# A minibinder for a PH domain-containing protein from Desulfosarcina

The target is a PH domain-containing protein from Desulfosarcina, and the sequence used here may be a single domain of it. Its binding site runs from an N-terminal loop onto a helical surface where acidic side chains lie among hydrophobic ones.

Target sequence: MAAITKQEADAWDRILDAASALSELIESSGLQIDEDDLEELTIFLAANGPTIRSIVRKVKSKIYAGVIQKTAER

Starting minibinder, 85 residues: ITAREYRRVSSPATAVINGEYIRRAERRNGPLSPEQRRRLLREQAAEVIRRLREFAERAEREGRPWLADQARRMIERIEREVRRQ

A model of the two together, with the target as the first chain:
Amino acid sequence: MAAITKQEADAWDRILDAASALSELIESSGLQIDEDDLEELTIFLAANGPTIRSIVRKVKSKIYAGVIQKTAER
Amino acid sequence: ITAREYRRVSSPATAVINGEYIRRAERRNGPLSPEQRRRLLREQAAEVIRRLREFAERAEREGRPWLADQARRMIERIEREVRRQ
């Protein structure tokens, strides 16, 4: 196996930081997720950040929050 | 030292720095007291710092001081997090 490069190490550190932030967000949902599965999922999402950004970029967070909290008024 | 070997030390280090182990403990056991959080953090930090020091020594032996410096910066970040609590 090849030795890690500085570029790879730096990229990995950025992925881990993003995955940690995603874990915190997902944990705030209250979903019960196995810790190992959550780690795997958040690393996967972080490593695919451009794809995730493309998927969600048309969603407006204020509309979503309002829809969920005020379903009877919509 | 391979990407996998780097991940094996950097993942736990990031988890300590970002409070992931504390969040996991509180999900399992309910809120921890400030004293309990500090004790848990110190225990986890000690183990991860030990592994980072071993990793740094190995990186020096392989002639890769930049990688050892990276591990030492992670140790400094962990120590800063311990002091903050």
């Amino acid at each position: 196996m090849a030795a890690i490069t500085k570029q790879e190490a730096d990229a990995w550190d950025r992925i881990l930081d993003a995955a940690s932030a995603l874990s915190e967000l997902i944990e705030s949902s209250g979903l019960q997720i196995d810790e190992d599965d959550l780690e795997e999922l958040t690393i996967f999402l972080a490593a695919n950040g451009p794809t995730i950004r493309s998927i969600v970029r048309k969603v407006k967070s204020k509309i979503y929050a309002g829809v969920i909290q005020k379903t009877a008024e919509r | 030292i391979t990407a996998r070997e780097y991940r094996r030390v950097s993942s736990p280090a990031t988890a300590v720095i970002n409070g992931e182990y504390i969040r996991r403990a509180e999900r399992r056991n309910g809120p921890l007291s400030p004293e309990q959080r500090r004790r848990l953090l110190r225990e986890q930090a000690a183990e991860v710092i030990r592994r980072l020091r071993e990793f740094a020594e190995r990186a020096e032996r392989e002639g890769r001081p930049w990688l050892a410096d990276q591990a030492r910066r992670m140790i400094e970040r962990i120590e800063r997090e311990v002091r903050r609590q």

Nothing here is measured in a laboratory: every structure and every effect is a computer prediction. Each mutant is made from the running best and compared with it, and its edits are carried forward only if it comes out ahead. Target residues are always labelled as such, and all others belong to the binder.

## The middle of the target helix

The first mutant carries Arg77→Leu in helix 4, where the arginine has no lasting contact with the target. The edit is predicted to destabilize the complex. The mutant cannot be placed reliably, and the contacts do not explain why, although losing a positive charge near an acidic surface may contribute.

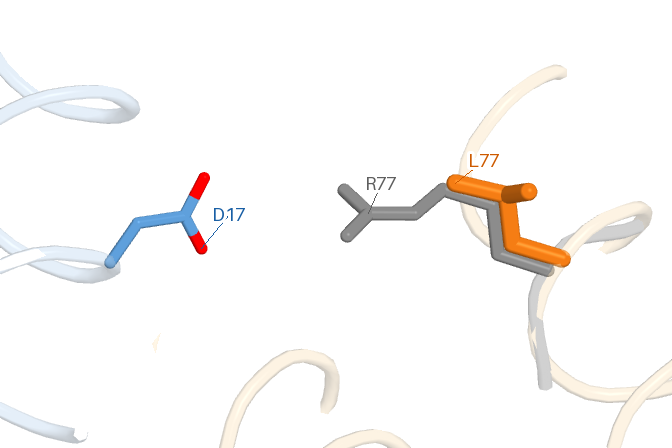
Arg77→Leu is overlaid on the earlier pose near target Asp17, with the old side chain gray, the new one orange and the target blue. The close-ups each come from a single predicted structure, whose polar contacts are dashed; the description keeps to bonds found in a majority of the models.

Asn18→Tyr changes a helix 1 residue that rests against target Ser20 and hydrogen-bonds to it. This mutant comes out ahead in the prediction and becomes the running best. Tyr18 lies across target Asp17 and Ser20 and hydrogen-bonds to the aspartate, so its longer reach probably helps in this pose. Elsewhere, Arg77 gains a salt bridge to target Asp17, and Arg64 settles against target Ile4.

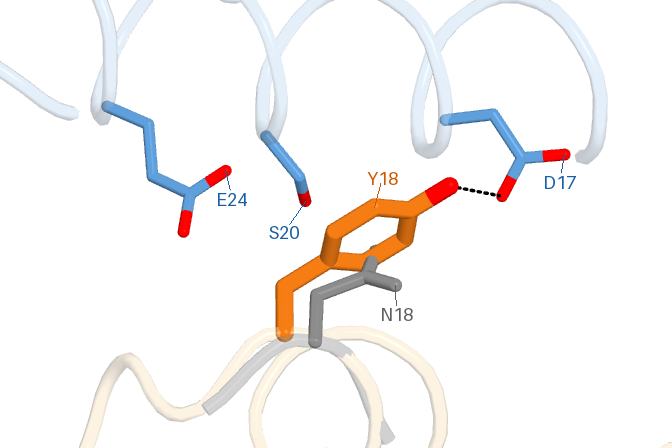
Asn18→Tyr is shown with target Asp17, Ser20 and Glu24.

## The two N-termini and binder helix 1

In the binder's opening loop, Thr2→Val alters a residue that leans on target Met1. The mutant is predicted to bind far worse, and no dependable pose emerges. Valine is nearly the same shape as threonine, which suggests that the hydroxyl matters, though the contacts reveal no role for it.

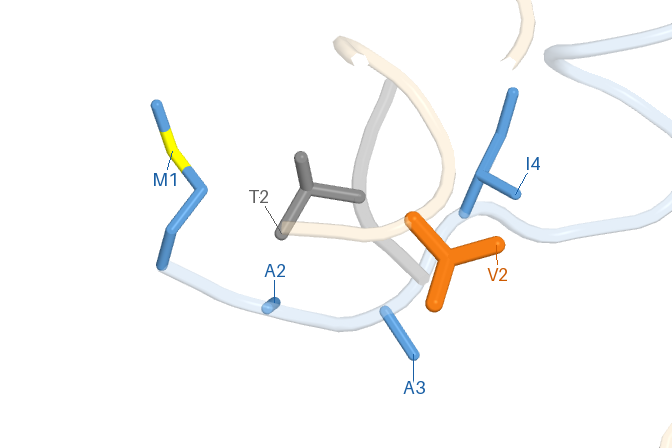
Thr2→Val is overlaid on the earlier pose beside target Met1 through Ile4.

Tyr6→Pro replaces a helix 1 ring that touches target Ile4, Ala9, Trp12 and Asp13 and hydrogen-bonds to that aspartate. The prediction puts this mutant far behind and leaves its placement uncertain. Proline offers neither the ring nor the hydroxyl and tends to disrupt helices, so both contact and fold may suffer.

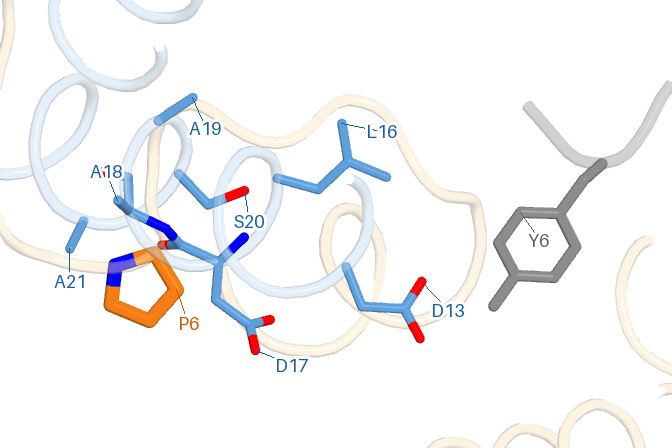
Tyr6→Pro is overlaid on the earlier pose, with target residues including Asp13, Leu16, Asp17 and Ser20.

Tyr18→Thr exchanges the ring spanning target Asp17 and Ser20 for a short polar side chain. Predicted binding is worse. Thr18 still touches and hydrogen-bonds to target Ser20, much as the original asparagine does, but it no longer reaches target Asp17 and apparently gains nothing in return.

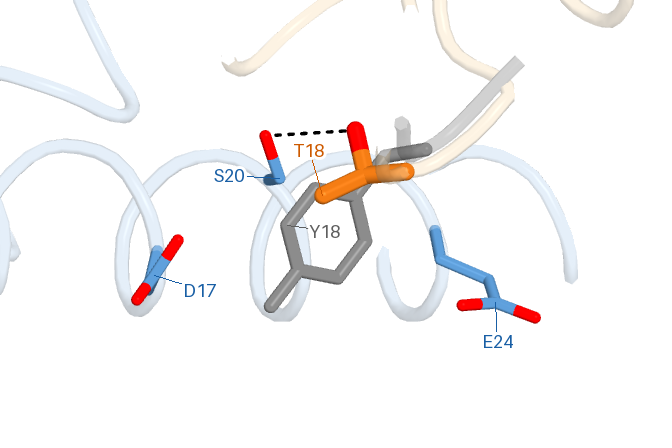
Tyr18→Thr is shown with target Asp17, Ser20 and Glu24.

Also in helix 1, Ser11→Ile changes a residue that only grazes target Trp12 and Leu16. The edit is predicted to stabilize the complex greatly and joins the running best. Ile11 nestles against target Trp12, Leu16 and Ile43. The likely reason is that a branched hydrocarbon covers this hydrophobic patch much more fully than a small polar serine can.

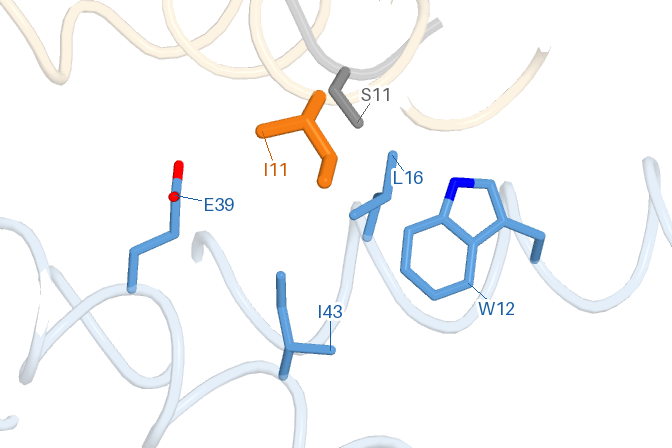
Ser11→Ile is shown with target Trp12, Leu16, Glu39 and Ile43.

Ile1→Val shortens the binder's first residue, whose backbone hydrogen-bonds to the backbone of target Ile4. The mutant comes out far behind in the prediction, without a trustworthy pose. Valine could form the same backbone bond, so the contacts leave this result unexplained.

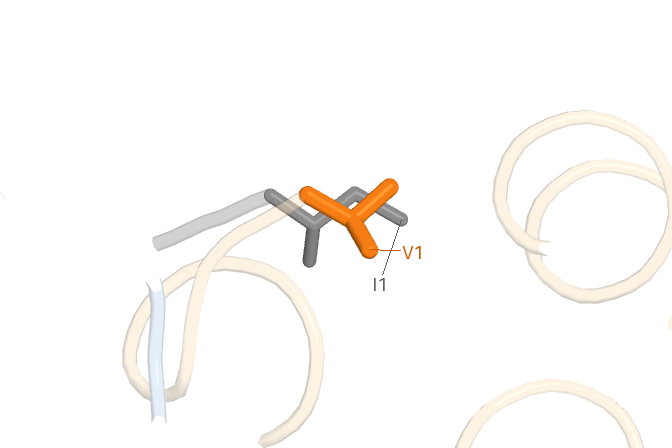
Ile1→Val is overlaid on the earlier pose, with no target residue near enough to draw.

## The acidic surface and its neighbors

In helix 4, Gln70→Phe replaces an amide that hydrogen-bonds to target Asp10 and Asp13. The edit is predicted to destabilize the complex. Phe70 merely brushes target Asp13, Tyr6 loses its packing against that residue, and Ser10 and Ile11 lose their contacts with target Trp12. A ring with no hydrogen-bond donor probably suits these carboxylates poorly, and the disturbance seems to spread to helix 1.

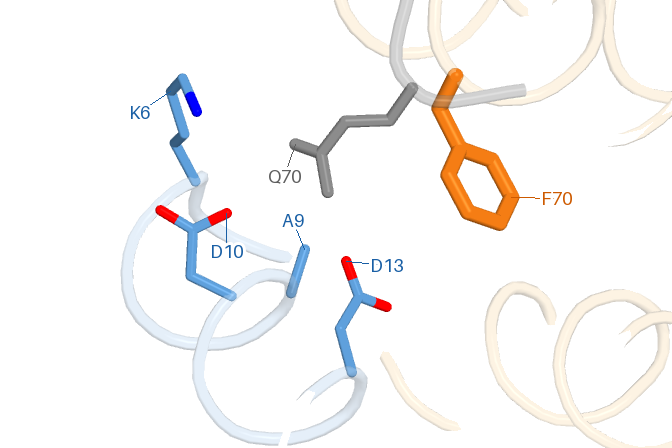
Gln70→Phe is shown with target Lys6, Ala9, Asp10 and Asp13.

Thr2→Val/Ile11→Ala/Arg24→Ile alters the loop contact with target Met1, the helix 1 contact with target Trp12, Leu16 and Ile43, and a helix 2 contact with target Glu35. This mutant is predicted to bind far worse and has no reliable placement. Thr2→Val has that effect alone, so any added cost of the other edits cannot be read here.

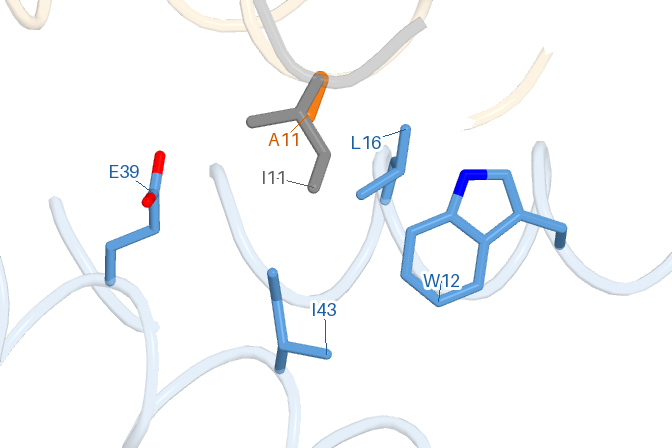
Ile11→Ala is overlaid on the earlier pose with target Trp12, Leu16, Glu39 and Ile43.

In Ala3→Asn/Thr14→Tyr/Arg28→Trp, the old helix 1 residues, Ala3 and Thr14, touch target Ile4 and Leu16 respectively, while Arg28 in helix 2 forms a salt bridge with target Glu35. The combination falls far behind in the prediction, and its pose is unresolved. Crowding by larger side chains or loss of the charge pair could be responsible, but no single edit can be blamed.

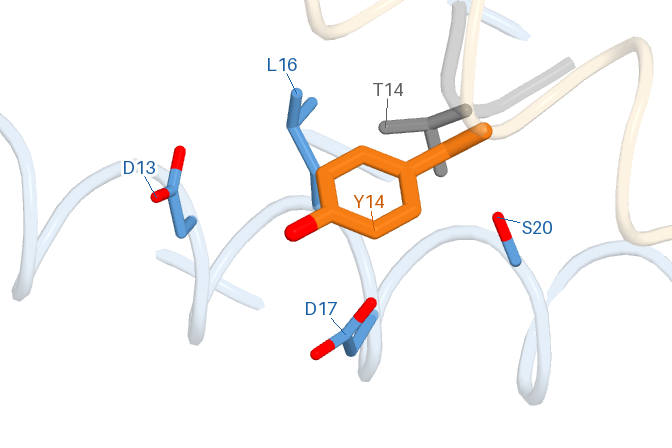
Thr14→Tyr is overlaid on the earlier pose with target Asp13, Leu16, Asp17 and Ser20.

Tyr18→Arg/Glu20→Asp/Gln70→Asn changes the ring on target Asp17 and Ser20, a helix 2 hydrogen-bond partner of that serine, and the amide bonded to target Asp10 and Asp13. Together the edits are predicted to destabilize the complex severely. Arg18 forms a salt bridge with target Asp17 and Asp20 keeps the bond to target Ser20, but Asn70 only skims target Ala9 and Asp13. The shorter reach at position 70 is a plausible cause, though it is not tested alone.

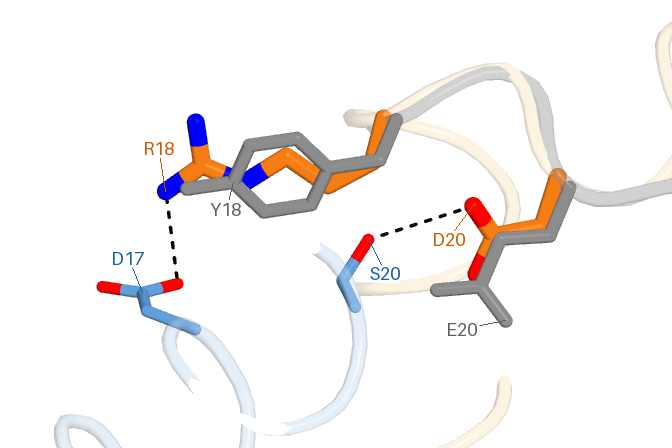
Tyr18→Arg/Glu20→Asp is shown with target Asp17 and Ser20.

## The loop at Arg64 and binder helices 2 and 4

Ile1→Thr/Arg24→Met/Arg64→Lys involves both ends of the site. Ile1 and the loop residue Arg64 hydrogen-bond to the backbone of target Ile4, with Arg64 also lying against it, while Arg24 touches target Glu35. Predicted binding is far worse, and the mutant finds no convincing pose. A disturbed hold on the target's N-terminal loop would fit the Ile1→Val result, but the edits cannot be separated.

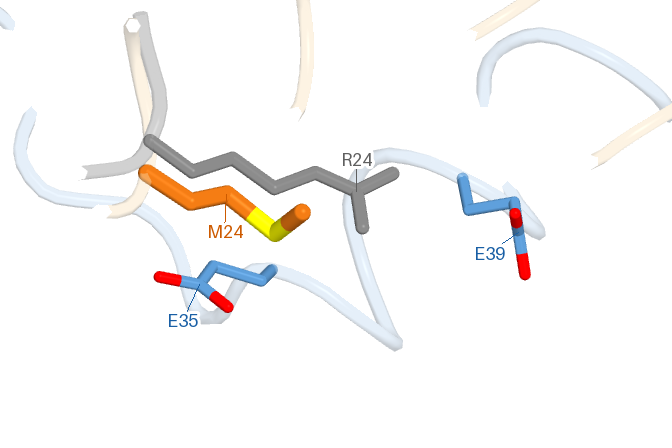
Arg24→Met is overlaid on the earlier pose with target Glu35 and Glu39.

Arg23→Asp/Arg64→Lys/Gln70→Arg reverses the charge of a helix 2 residue that touches target Glu24 and forms a salt bridge with target Glu27. It also changes the residues bonded to target Ile4 and to target Asp10 and Asp13. The mutant comes out far behind in the prediction. Arg70 forms salt bridges with both aspartates, but Asp23 sits near the like charge of target Glu27, Lys64 has only a glancing contact with target Ala3, and Arg77 loses its bridge to target Asp17. Repulsion and lost contacts probably outweigh the new charge pairs.

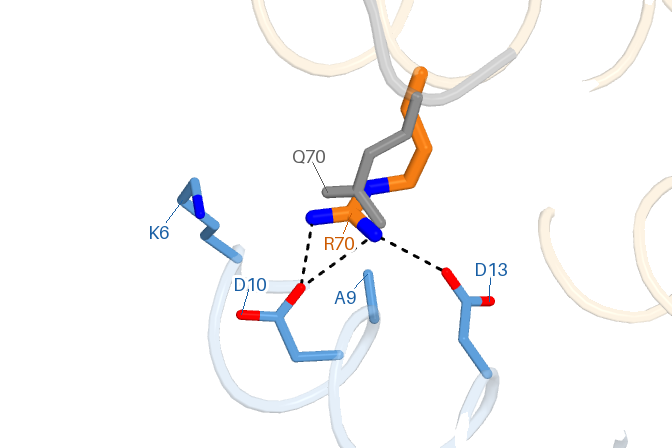
Gln70→Arg is shown with target Lys6, Ala9, Asp10 and Asp13.

Glu20→Met/Gln70→Tyr/Met74→Tyr replaces the glutamate bonded to target Ser20, the glutamine bonded to target Asp10 and Asp13, and a helix 4 methionine with no persistent target contact. This mutant is predicted to bind better and becomes the running best. Tyr70 lies along target Lys6, Ala9 and Asp10 and hydrogen-bonds to the aspartate, while Tyr74 touches and hydrogen-bonds to target Asp13. Met20 makes only faint contact with target Ser20 and Ser23.

The tyrosines appear to share the glutamine's former role while adding surface, using hydroxyls that phenylalanine lacks. The credit nevertheless belongs to the three edits as a set.

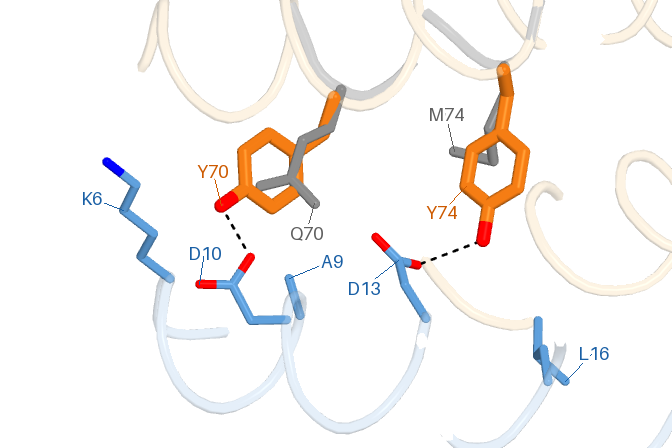
Gln70→Tyr/Met74→Tyr is shown with target Lys6, Ala9, Asp10, Asp13 and Leu16.

## Around target Ile4 and Trp12

Thr2→Leu/Arg64→Lys/Arg77→Phe changes the loop residues on target Met1 and Ile4, along with the arginine paired with target Asp17. The prediction places it far behind, with no well-defined pose. Each of these positions has been edited in an earlier unfavorable mutant, so several losses may be combining here.

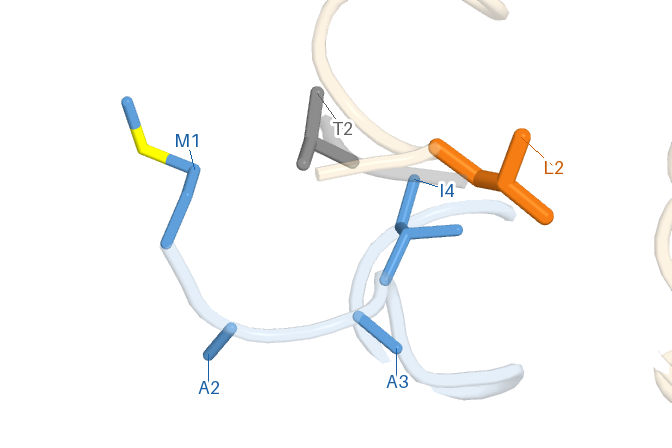
Thr2→Leu is overlaid on the earlier pose beside target Met1 through Ile4.

In Tyr6→Val/Arg7→Leu/Leu67→Met, the old tyrosine contacts target Ile4, Ala9, Trp12 and Asp13, its neighbor Arg7 lies on target Trp12, and Leu67 in helix 4 meets target Ile4. The edits are predicted to destabilize the complex greatly, and the binder's position becomes uncertain. As with Tyr6→Pro, removal of the ring is a reasonable suspect, although the other edits may contribute.

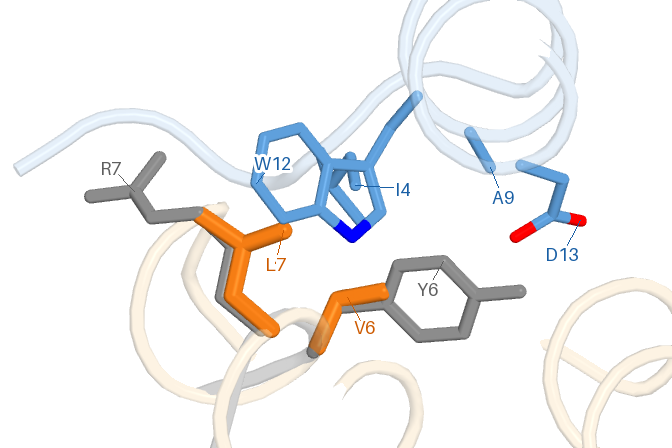
Tyr6→Val/Arg7→Leu is overlaid on the earlier pose with target Ile4, Ala9, Trp12 and Asp13.

Ala3→Tyr enlarges a helix 1 residue that touches target Ile4. The mutant comes out about level in the prediction, so the running best keeps alanine. Tyr3 rests on target Glu8 and Trp12 instead, apparently trading one contact for others of similar worth.

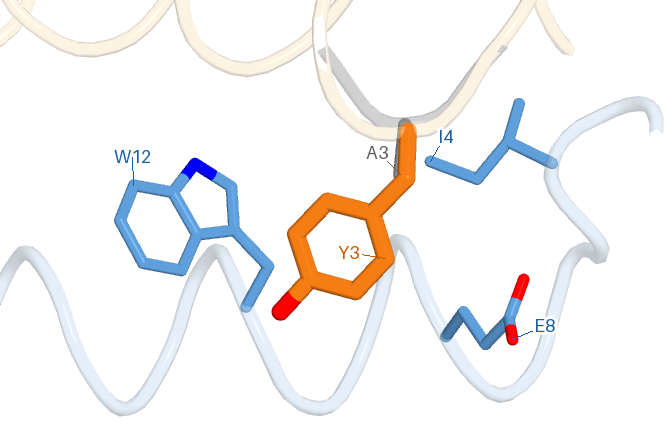
Ala3→Tyr is shown with target Ile4, Glu8 and Trp12.

## From target Asp13 to Ser20

Tyr18→Asp/Arg73→Lys replaces the ring on target Asp17 and Ser20 and a helix 4 arginine that just brushes target Asp13. The pair is predicted to stabilize the complex and is carried forward. Asp18 hydrogen-bonds to target Ser20, while Lys73 has no sustained target contact. Ile11 gains packing against target Ile43, as does Met20 against target Glu35 and Asp36. Meanwhile, Ile11 and Thr14 leave target Leu16, and Arg23 leaves target Glu24.

The local contacts do not explain the gain, since Thr18 also bonds to target Ser20 and is predicted to bind worse. The wider changes suggest a shifted pose that compensates for the missing ring, and either edit could be behind it.

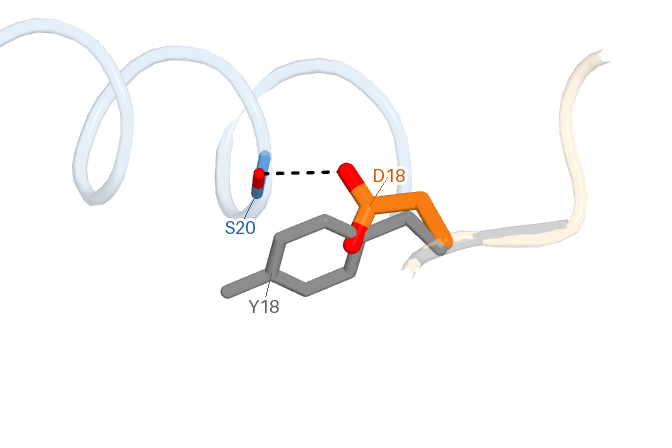
Tyr18→Asp is shown beside target Ser20, with the old binder overlaid on the new pose.

## The interface as a whole

This mutant is the best design overall and is predicted to bind far better than the start, from which it differs by Ser11→Ile/Asn18→Asp/Glu20→Met/Gln70→Tyr/Arg73→Lys/Met74→Tyr.

Final sequence: ITAREYRRVSIPATAVIDGMYIRRAERRNGPLSPEQRRRLLREQAAEVIRRLREFAERAEREGRPWLADYARKYIERIEREVRRQ

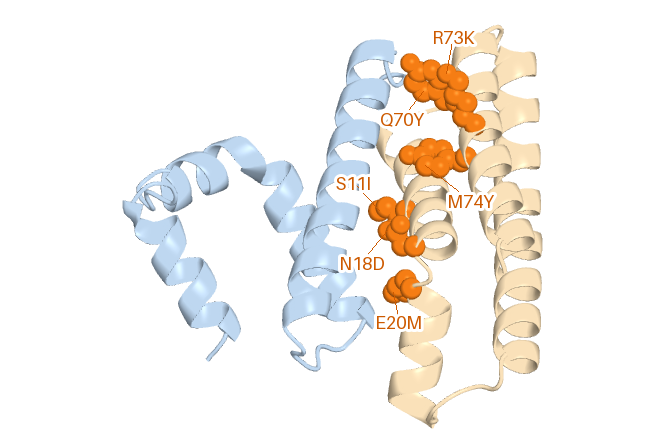
The final complex shows the target in pale blue and the binder in pale orange, with side chains that differ from the start as orange spheres.

At the center of the site, the predictions favor hydrophobic cover. Isoleucine at position 11, against target Trp12 and Ile43, gives the clearest gain from a single edit. Beside it, Tyr6 spans target Ile4, Ala9, Trp12 and Asp13. The target's N-terminal loop is held by Ile1, Thr2 and Arg64, supported by Ala3, Trp66 and Leu67.

Along the acidic helix, the predictions favor hydrogen-bond donors long enough to reach the carboxylates: Tyr70 for target Asp10, Tyr74 for target Asp13 and Arg77 for target Asp17. Position 18 depends on context, with tyrosine ahead of asparagine and threonine, and aspartate ahead of tyrosine when paired with Lys73. In the final model, helix 2 lays Met20 on target Glu35, Asp36 and Glu39, while arginines 23, 24, 27 and 28 pair with the cluster of target Glu27, Glu35 and Asp36.

The predictions disfavor even conservative valine substitutions at positions 1 and 2, as well as proline at 6, phenylalanine at 70 and leucine at 77. On the weaker evidence of combined edits, they also argue against an acid at 23, lysine at 64 and a shortened amide at 70. Overall, they favor a binder that preserves the loop contacts, covers the patch around target Trp12, and meets the surrounding acids with tyrosines and arginines.